# Redesigning a minibinder for a DUF309 protein

The target is a DUF309 domain-containing protein from Bellilinea caldifistulae.

Target sequence: MEQSRYGKLHPQAGIGIELFNKGEYFEAHEALELAWREEPGPVREFYRGILQIGVAYHHILNGNYRGAVKMFNRAKKWLAAYPAFYRGVNLAQLKDDALQAEKRLIELGMENIHQFERDLLKPILLEGTPE

Starting binder: SLEEFKGKLSDEEREFFKEMLEEAREMRKKLEEGKKISKKEWDDYHDQVDTRLDMRAELNGEEIEDFLKKLDEKEDDPEAYVEAQIDFFEKALQ

The predicted pose of the binder on its target:
């Protein structure tokens, strides 16, 4: 495989991001979890934070308000330590997109979660992608 | 009920529960050997278990949600937490 446009990511993390960007959040979490389990270095928790955002988005689409709020909070914990651009990922944009999704989720509340606008679940942007 | 829940488990879900059970047994062995587990190691294990089960709660329904609530009650007691995991998964896989 050519060197990925994702920089030095575990191959399963690259696959996970591709699945995330297709809206296939369950499958994305499976791939990112494999990357996380196999990663001994500093990028390990970066994969966990990303997968937890994907789990939050999955929960929104399936009407699980409490699960989504829980996973947004966990992802913040793990992603706090990483710079705005990391391993070819525009993390600043991902964090901002996740915050906007979380804000909208809270505005809607549990009873209105089915009204969540799917286009607020943005793809992960890679280095060199226009903002 | 448990029988209804067991009847809904796919082969993939059964393999997933087998993996979780094996990991819980490994953690129990660590705890029984008196190994000191750092706060970070426990937080990592706890967060990993909760995230994986929570992802599947909607696929497996009310039983997983109830189980997650019971685990939350034990998050400060690693031995009780791990024993609850083993009990649940052994029963689900019977």
């Amino acid at each position: 495989m050519e060197q990925s446009r994702y920089g030095k990511l575990h191959p399963q993390a690259g696959i996970g991001i591709e699945l995330f960007n297709k809206g296939e959040y369950f499958e994305a979490h499976e791939a990112l979890e494999l990357a996380w389990r196999e990663e001994p270095g500093p990028v390990r928790e970066f994969y966990r934070g990303i997968l937890q955002i994907g789990v939050a988005y999955h929960h929104i689409l399936n009407g699980n308000y409490r699960g989504a709020v829980k996973m947004f909070n966990r992802a913040k914990k793990w992603l706090a330590a990483y710079p705005a651009f990391y391993r070819g990922v525009n993390l600043a944009q991902l964090k901002d997109d996740a915050l906007q999704a979380e804000k909208r989720l809270i505005e809607l509340g549990m009873e209105n979660i089915h009204q969540f606008e799917r286009d607020l679940l943005k793809p992960i942007l890679l280095e060199g992608t226009p903002e | 009920s448990l029988e209804e829940f067991k009847g809904k488990l796919s082969d993939e879900e059964r393999e997933f529960f087998k993996e979780m059970l094996e990991e819980a047994r490994e953690m129990r062995k660590k705890l029984e050997e008196g190994k000191k587990i750092s706060k970070k190691e426990w937080d990592d294990y706890h967060d990993q278990v909760d995230t994986r089960l929570d992802m599947r709660a909607e696929l497996n329904g009310e039983e997983i949600e109830d189980f997650l609530k019971k685990l939350d009650e034990k998050e400060d007691d690693p031995e009780a937490y791990v024993e609850a995991q083993i009990d649940f998964f052994e029963k689900a896989l019977q």

Every structure and outcome here is a computed prediction, not a laboratory measurement.

## Aspartate 43 to histidine, aspartate 47 to glutamate

Q: True or false: these binder replacements strengthen predicted binding.

A: False; predicted binding weakens. On the binder's third helix, Asp47 forms salt bridges with target Arg48 and Arg74, while Asp43 only grazes target Lys77. The mutant has no reliable pose, so neither replacement can be singled out. The starting binder remains the parent sequence.

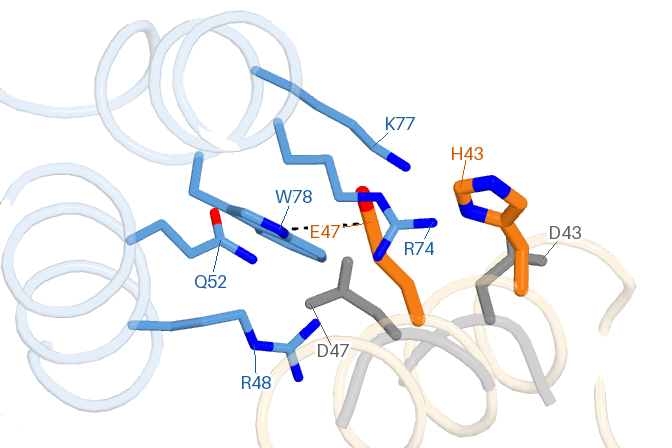
Aspartate 43 to histidine and aspartate 47 to glutamate near target Arg48, Arg74 and Lys77, with old side chains gray, new ones orange and target residues blue. Throughout, dashed lines are the polar contacts of just the one model drawn; a bond that most other predictions lack is treated as absent in the text.

## Glutamate 23 to aspartate, arginine 56 to glutamine

Q: In which direction does this pair push predicted binding?

A: Downward. Binder Glu23, in the second helix, pairs with target Arg37, and binder Arg56 meets target Phe26 and Glu30. Glutamine lacks arginine's charge, which may matter, but the mutant's placement is too uncertain to tell.

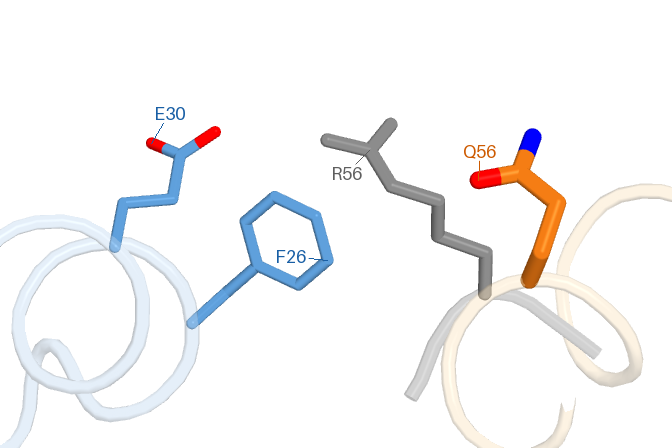
Arginine 56 to glutamine beside target Phe26 and Glu30.

## Glutamine 48 to methionine, threonine 51 to isoleucine

Q: Can you tell me whether modelled binding gets worse or better with this mutant?

A: Better, most likely. Binder Ile51 gives up threonine's hydrogen bond to target Gln52 but nestles against target Leu51, Gln52, Val55 and Met71. Binder Gln48 rests on target Trp36, which Met48 merely brushes. Filling a largely hydrophobic patch plausibly helps, though the replacements share the credit. This becomes the parent sequence.

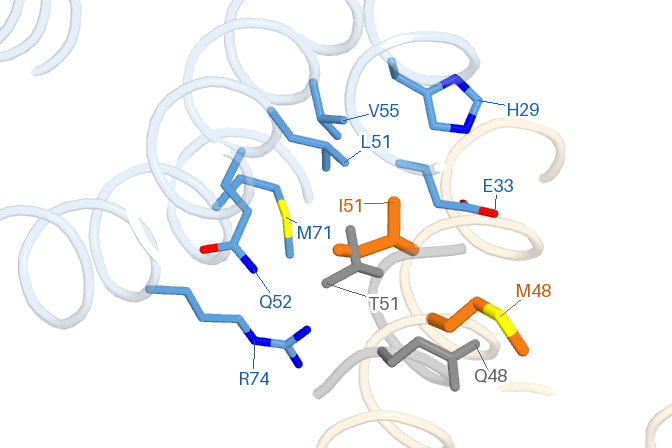
Glutamine 48 to methionine and threonine 51 to isoleucine near target Leu51, Gln52, Val55 and Met71.

## Aspartate 44 to histidine, arginine 52 to tryptophan

Q: Predict the direction in which these replacements shift affinity.

A: Sharply downward; predicted affinity falls and no dependable pose emerges. Binder Asp44 pairs with target Arg44 and Arg48, and binder Arg52 with target Glu33. Swapping both complementary charges for rings probably breaks these salt bridges.

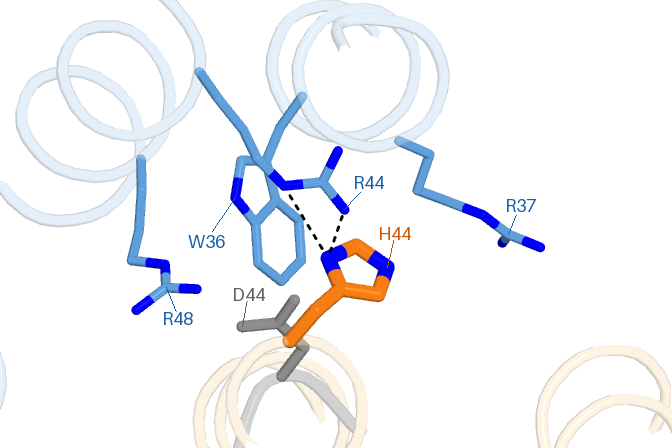
Aspartate 44 to histidine among target Trp36, Arg37, Arg44 and Arg48.

## Methionine 55 to arginine, glutamate 58 to aspartate

Q: True or false: this mutant is expected to bind more tightly.

A: False; predicted binding is much weaker, with no trustworthy pose. Binder Met55 lies against target Phe26, His29, Val55 and His58, where burying a charge is probably costly. Shortening binder Glu58, which touches target Asn62, may also contribute.

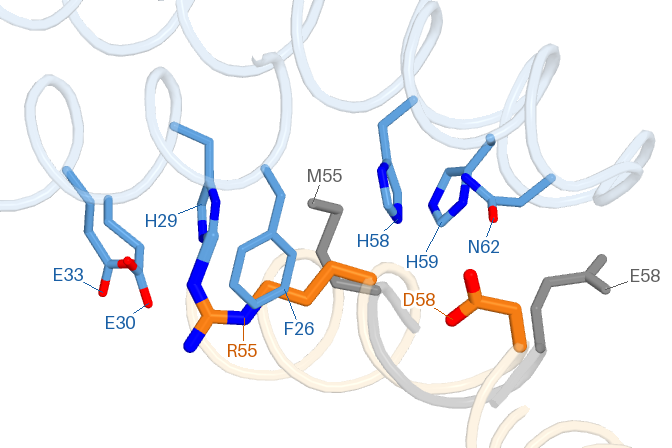
Methionine 55 to arginine and glutamate 58 to aspartate near target Phe26, His29, His58 and Asn62.

## Glutamate 23 to isoleucine, aspartate 47 to glutamate

Q: Which way do these replacements push computed binding?

A: Upward, and both enter the parent sequence. Binder Ile23 gives up the salt bridge to target Arg37. Binder Glu47 keeps aspartate's links to target Arg48 and Gln52, trades a salt bridge with target Arg74 for one with Lys77, and hydrogen-bonds to target Trp78. Its extra reach may help, but it also appears in the first, poorer mutant, so context seems to matter.

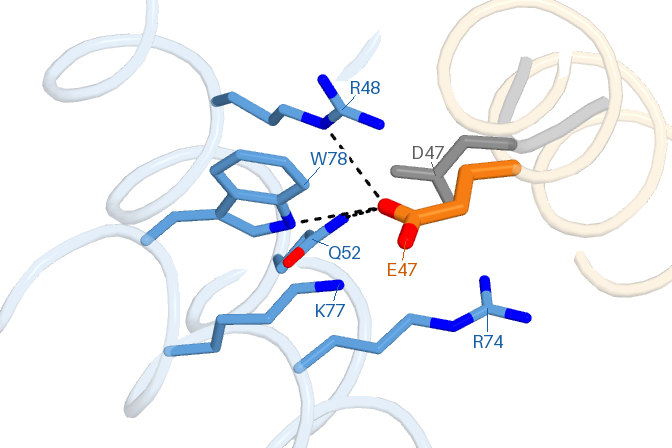
Aspartate 47 to glutamate among target Arg48, Gln52, Arg74, Lys77 and Trp78.

## Arginine 52 to glutamine, methionine 55 to phenylalanine

Q: Does predicted binding get worse or better with this pair?

A: Much worse, most likely. Binder Gln52 replaces the salt bridge to target Glu33 with hydrogen bonds to target His29 and Glu33. Binder Phe55 keeps methionine's partners, but binder Asp54 loses target His59 and Asn64 while gaining target Lys70. The missing charge or the rigid ring could be responsible.

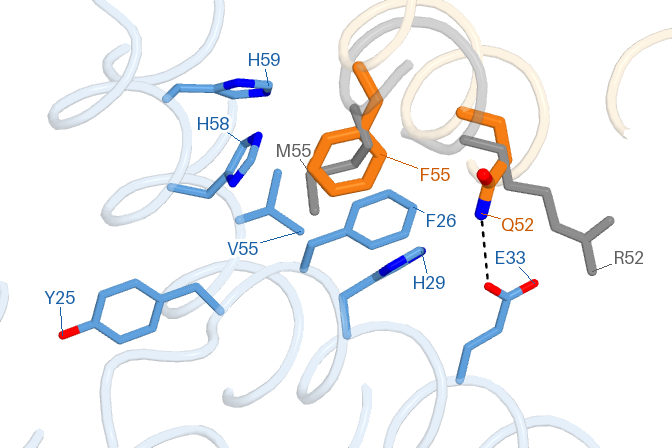
Arginine 52 to glutamine and methionine 55 to phenylalanine near target Phe26, His29, Glu33 and His58.

## Methionine 55 to leucine, aspartate 72 to alanine

Q: Predict how this mutant shifts affinity for the target.

A: Upward; predicted affinity rises, and the parent sequence takes both replacements. Binder Leu55 keeps target Phe26, His29 and His58 but releases target Val55, while binder Glu58 gains hydrogen bonds to target His58 and His59. Compact leucine may let the helix settle better. Binder position 72, in the fourth helix, makes no lasting contact but could contribute indirectly.

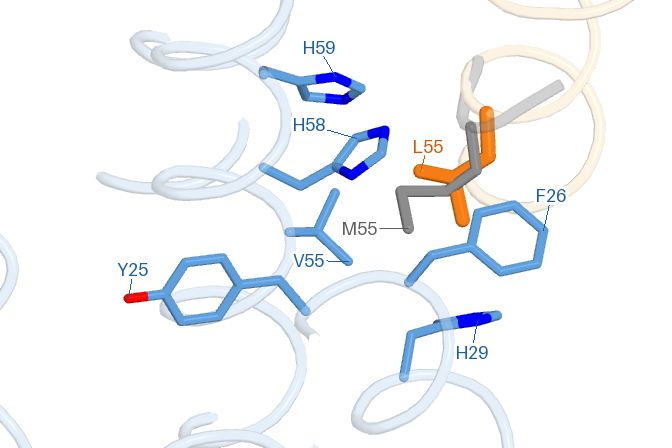
Methionine 55 to leucine among target Phe26, His29, Val55 and His58.

## Phenylalanine 16 to arginine, glutamate 58 to aspartate

Q: True or false: these replacements strengthen modelled binding.

A: False; modelled binding gets far weaker. Binder Phe16, in the second helix, has no stable target contact, whereas Arg16 pairs with target Glu30. The shorter binder Asp58 keeps its hydrogen bond to target His58 but loses those to target His59 and Asn64. The new salt bridge apparently cannot offset the damage.

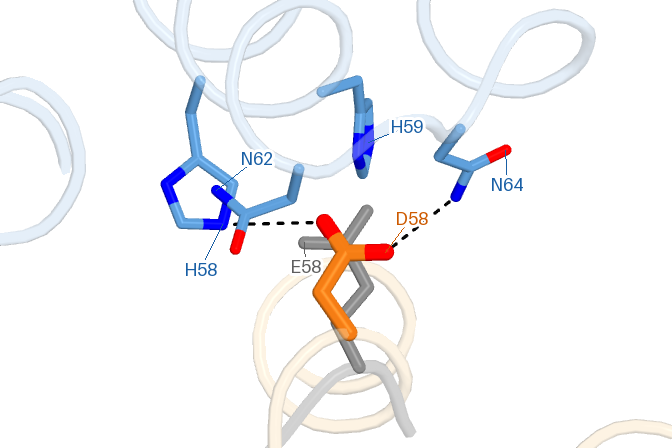
Glutamate 58 to aspartate beside target His58, His59, Asn62 and Asn64.

## Phenylalanine 16 to arginine, glutamine 94 to asparagine

Q: In which direction does this mutant push predicted binding?

A: Steeply downward. Neither binder position holds the target before or after, yet the pose shifts and binder Lys40 and Glu47 stop packing against target Trp78. Direct contacts don't explain this. Since position 94 is a conservative change at the chain's end, Phe16 may be supporting the binder's own fold.

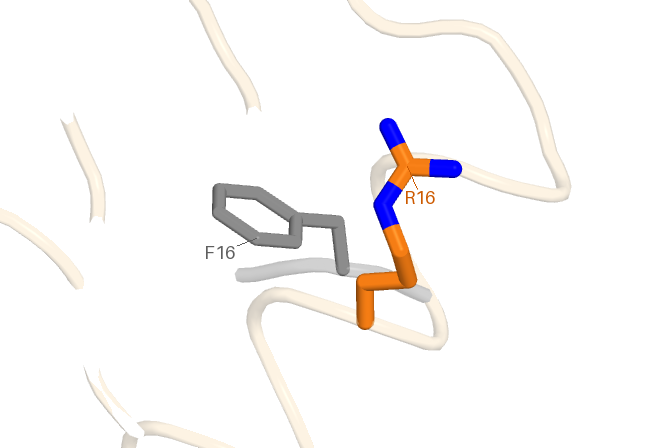
Phenylalanine 16 to arginine, with the old binder laid onto the new pose and no target residue close enough to draw.

## Phenylalanine 16 to arginine, aspartate 50 to glutamate

Q: Can you tell me whether this mutant is expected to bind worse or better?

A: Far worse, most likely, and it finds no convincing pose. Binder Asp50 bridges target Lys70 and Arg74. Glutamate preserves that charge, but with Arg16 also present, its own effect is unknown.

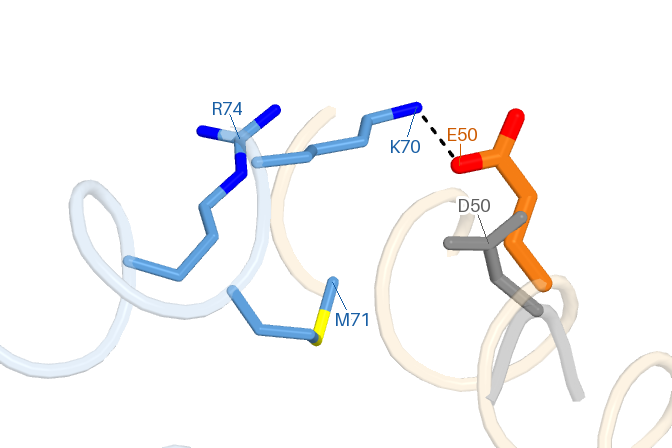
Aspartate 50 to glutamate beside target Lys70, Met71 and Arg74.

## Phenylalanine 16 to arginine, aspartate 54 to glycine

Q: Predict the direction in which this pair shifts affinity.

A: Downward; predicted affinity drops greatly, leaving the pose unresolved. Binder Asp54 hydrogen-bonds to target His59 and Asn64. Glycine removes that side chain and tends to loosen helices, although Arg16, which accompanies a large loss every time, might suffice alone.

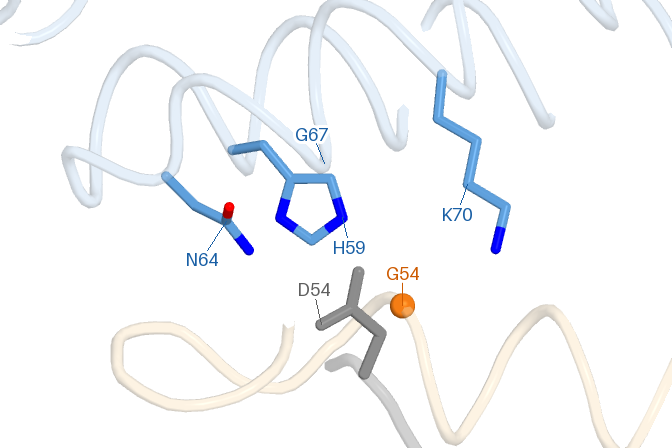
Aspartate 54 to glycine near target His59, Asn64, Gly67 and Lys70.

## Histidine 46 to valine, glutamate 58 to aspartate

Q: True or false: this pair improves predicted binding.

A: False; predicted binding weakens. Binder Val46 loses histidine's faint touch on target Arg74. Binder Asp58 gives up glutamate's hydrogen bonds to target His58, His59 and Asn64 and only skims target Asn62. Every Asp58 mutant fares worse, suggesting that length matters here.

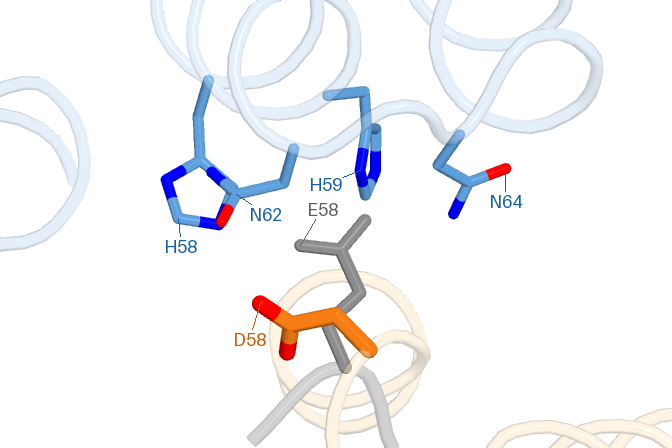
Glutamate 58 to aspartate near target His58, His59, Asn62 and Asn64.

## Lysine 40 to arginine, aspartate 50 to glutamine

Q: Which way does this mutant push modelled binding?

A: Downward. Binder Arg40 keeps lysine's salt bridge to target Glu45 but no longer rests on target Trp78. Neutral binder Gln50 loses aspartate's salt bridges to target Lys70 and Arg74. Either loss could explain the decline.

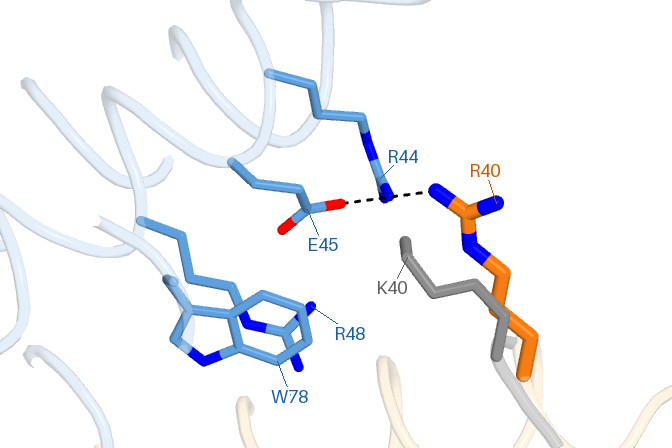
Lysine 40 to arginine among target Arg44, Glu45, Arg48 and Trp78.

## Lysine 18 to arginine, lysine 91 to arginine

Q: Does computed binding get worse or better with these replacements?

A: Most likely neither. These binder positions, in the second and fifth helices, keep their charge and stay clear of the target, which probably explains the similar result. The parent sequence stands.

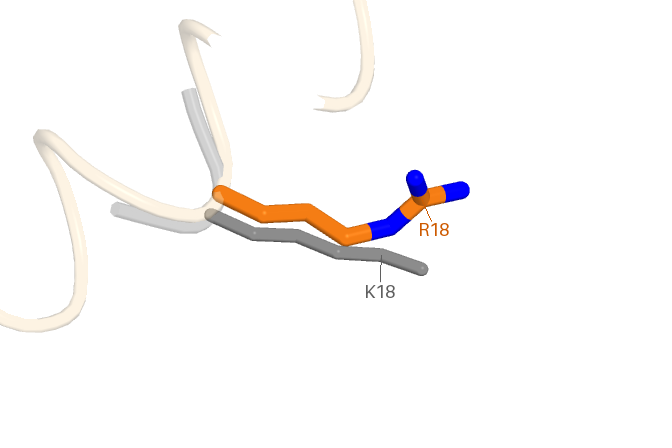
Lysine 18 to arginine, with no target residue near enough to draw.

## Glutamate 47 to leucine, aspartate 54 to glutamine

Q: Predict how these replacements shift affinity.

A: Strongly downward; predicted affinity falls, and no credible pose remains. Leucine cannot reproduce binder Glu47's salt bridges to target Arg48 and Lys77 or its hydrogen bonds. Glutamine lengthens and neutralizes binder Asp54, possibly disturbing its hold on target His59 and Asn64. Their separate costs are unknown.

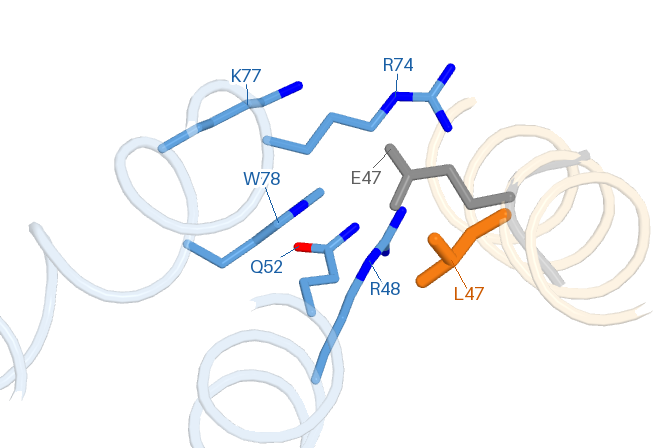
Glutamate 47 to leucine among target Arg48, Gln52, Arg74, Lys77 and Trp78.

## What the predictions favor

The best design has a confidently modelled interface and is predicted to bind far better than the starting binder. It carries Ile23, Glu47, Met48, Ile51, Leu55 and Ala72.

Final binder: SLEEFKGKLSDEEREFFKEMLEIAREMRKKLEEGKKISKKEWDDYHEMVDIRLDLRAELNGEEIEDFLKKLAEKEDDPEAYVEAQIDFFEKALQ

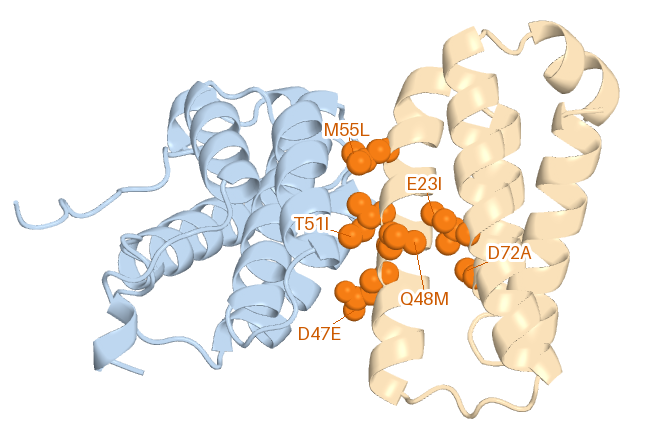
The final complex, with the target pale blue, the binder pale orange and side chains that differ from the start as orange spheres.

The binder's third helix carries the interface. The predictions favor aliphatic side chains at binder positions 51 and 55, with Leu59 alongside, covering the target's Phe26, His29, Val55 and Met71. Around them, they favor complementary charges: binder Asp44, Glu47 and Asp50 facing the target's arginines and lysines, binder Lys40 facing target Glu45, and binder Arg52 facing target Glu33. Binder Asp54 and the long Glu58 supply hydrogen bonds around target His59 and Asn64.

Because replacements come in pairs, individual preferences remain inferences. The predictions argue against neutralizing those charges, shortening binder Glu58, placing arginine or phenylalanine at binder position 55, or turning binder Phe16 into arginine, even though that phenylalanine has no steady hold on the target.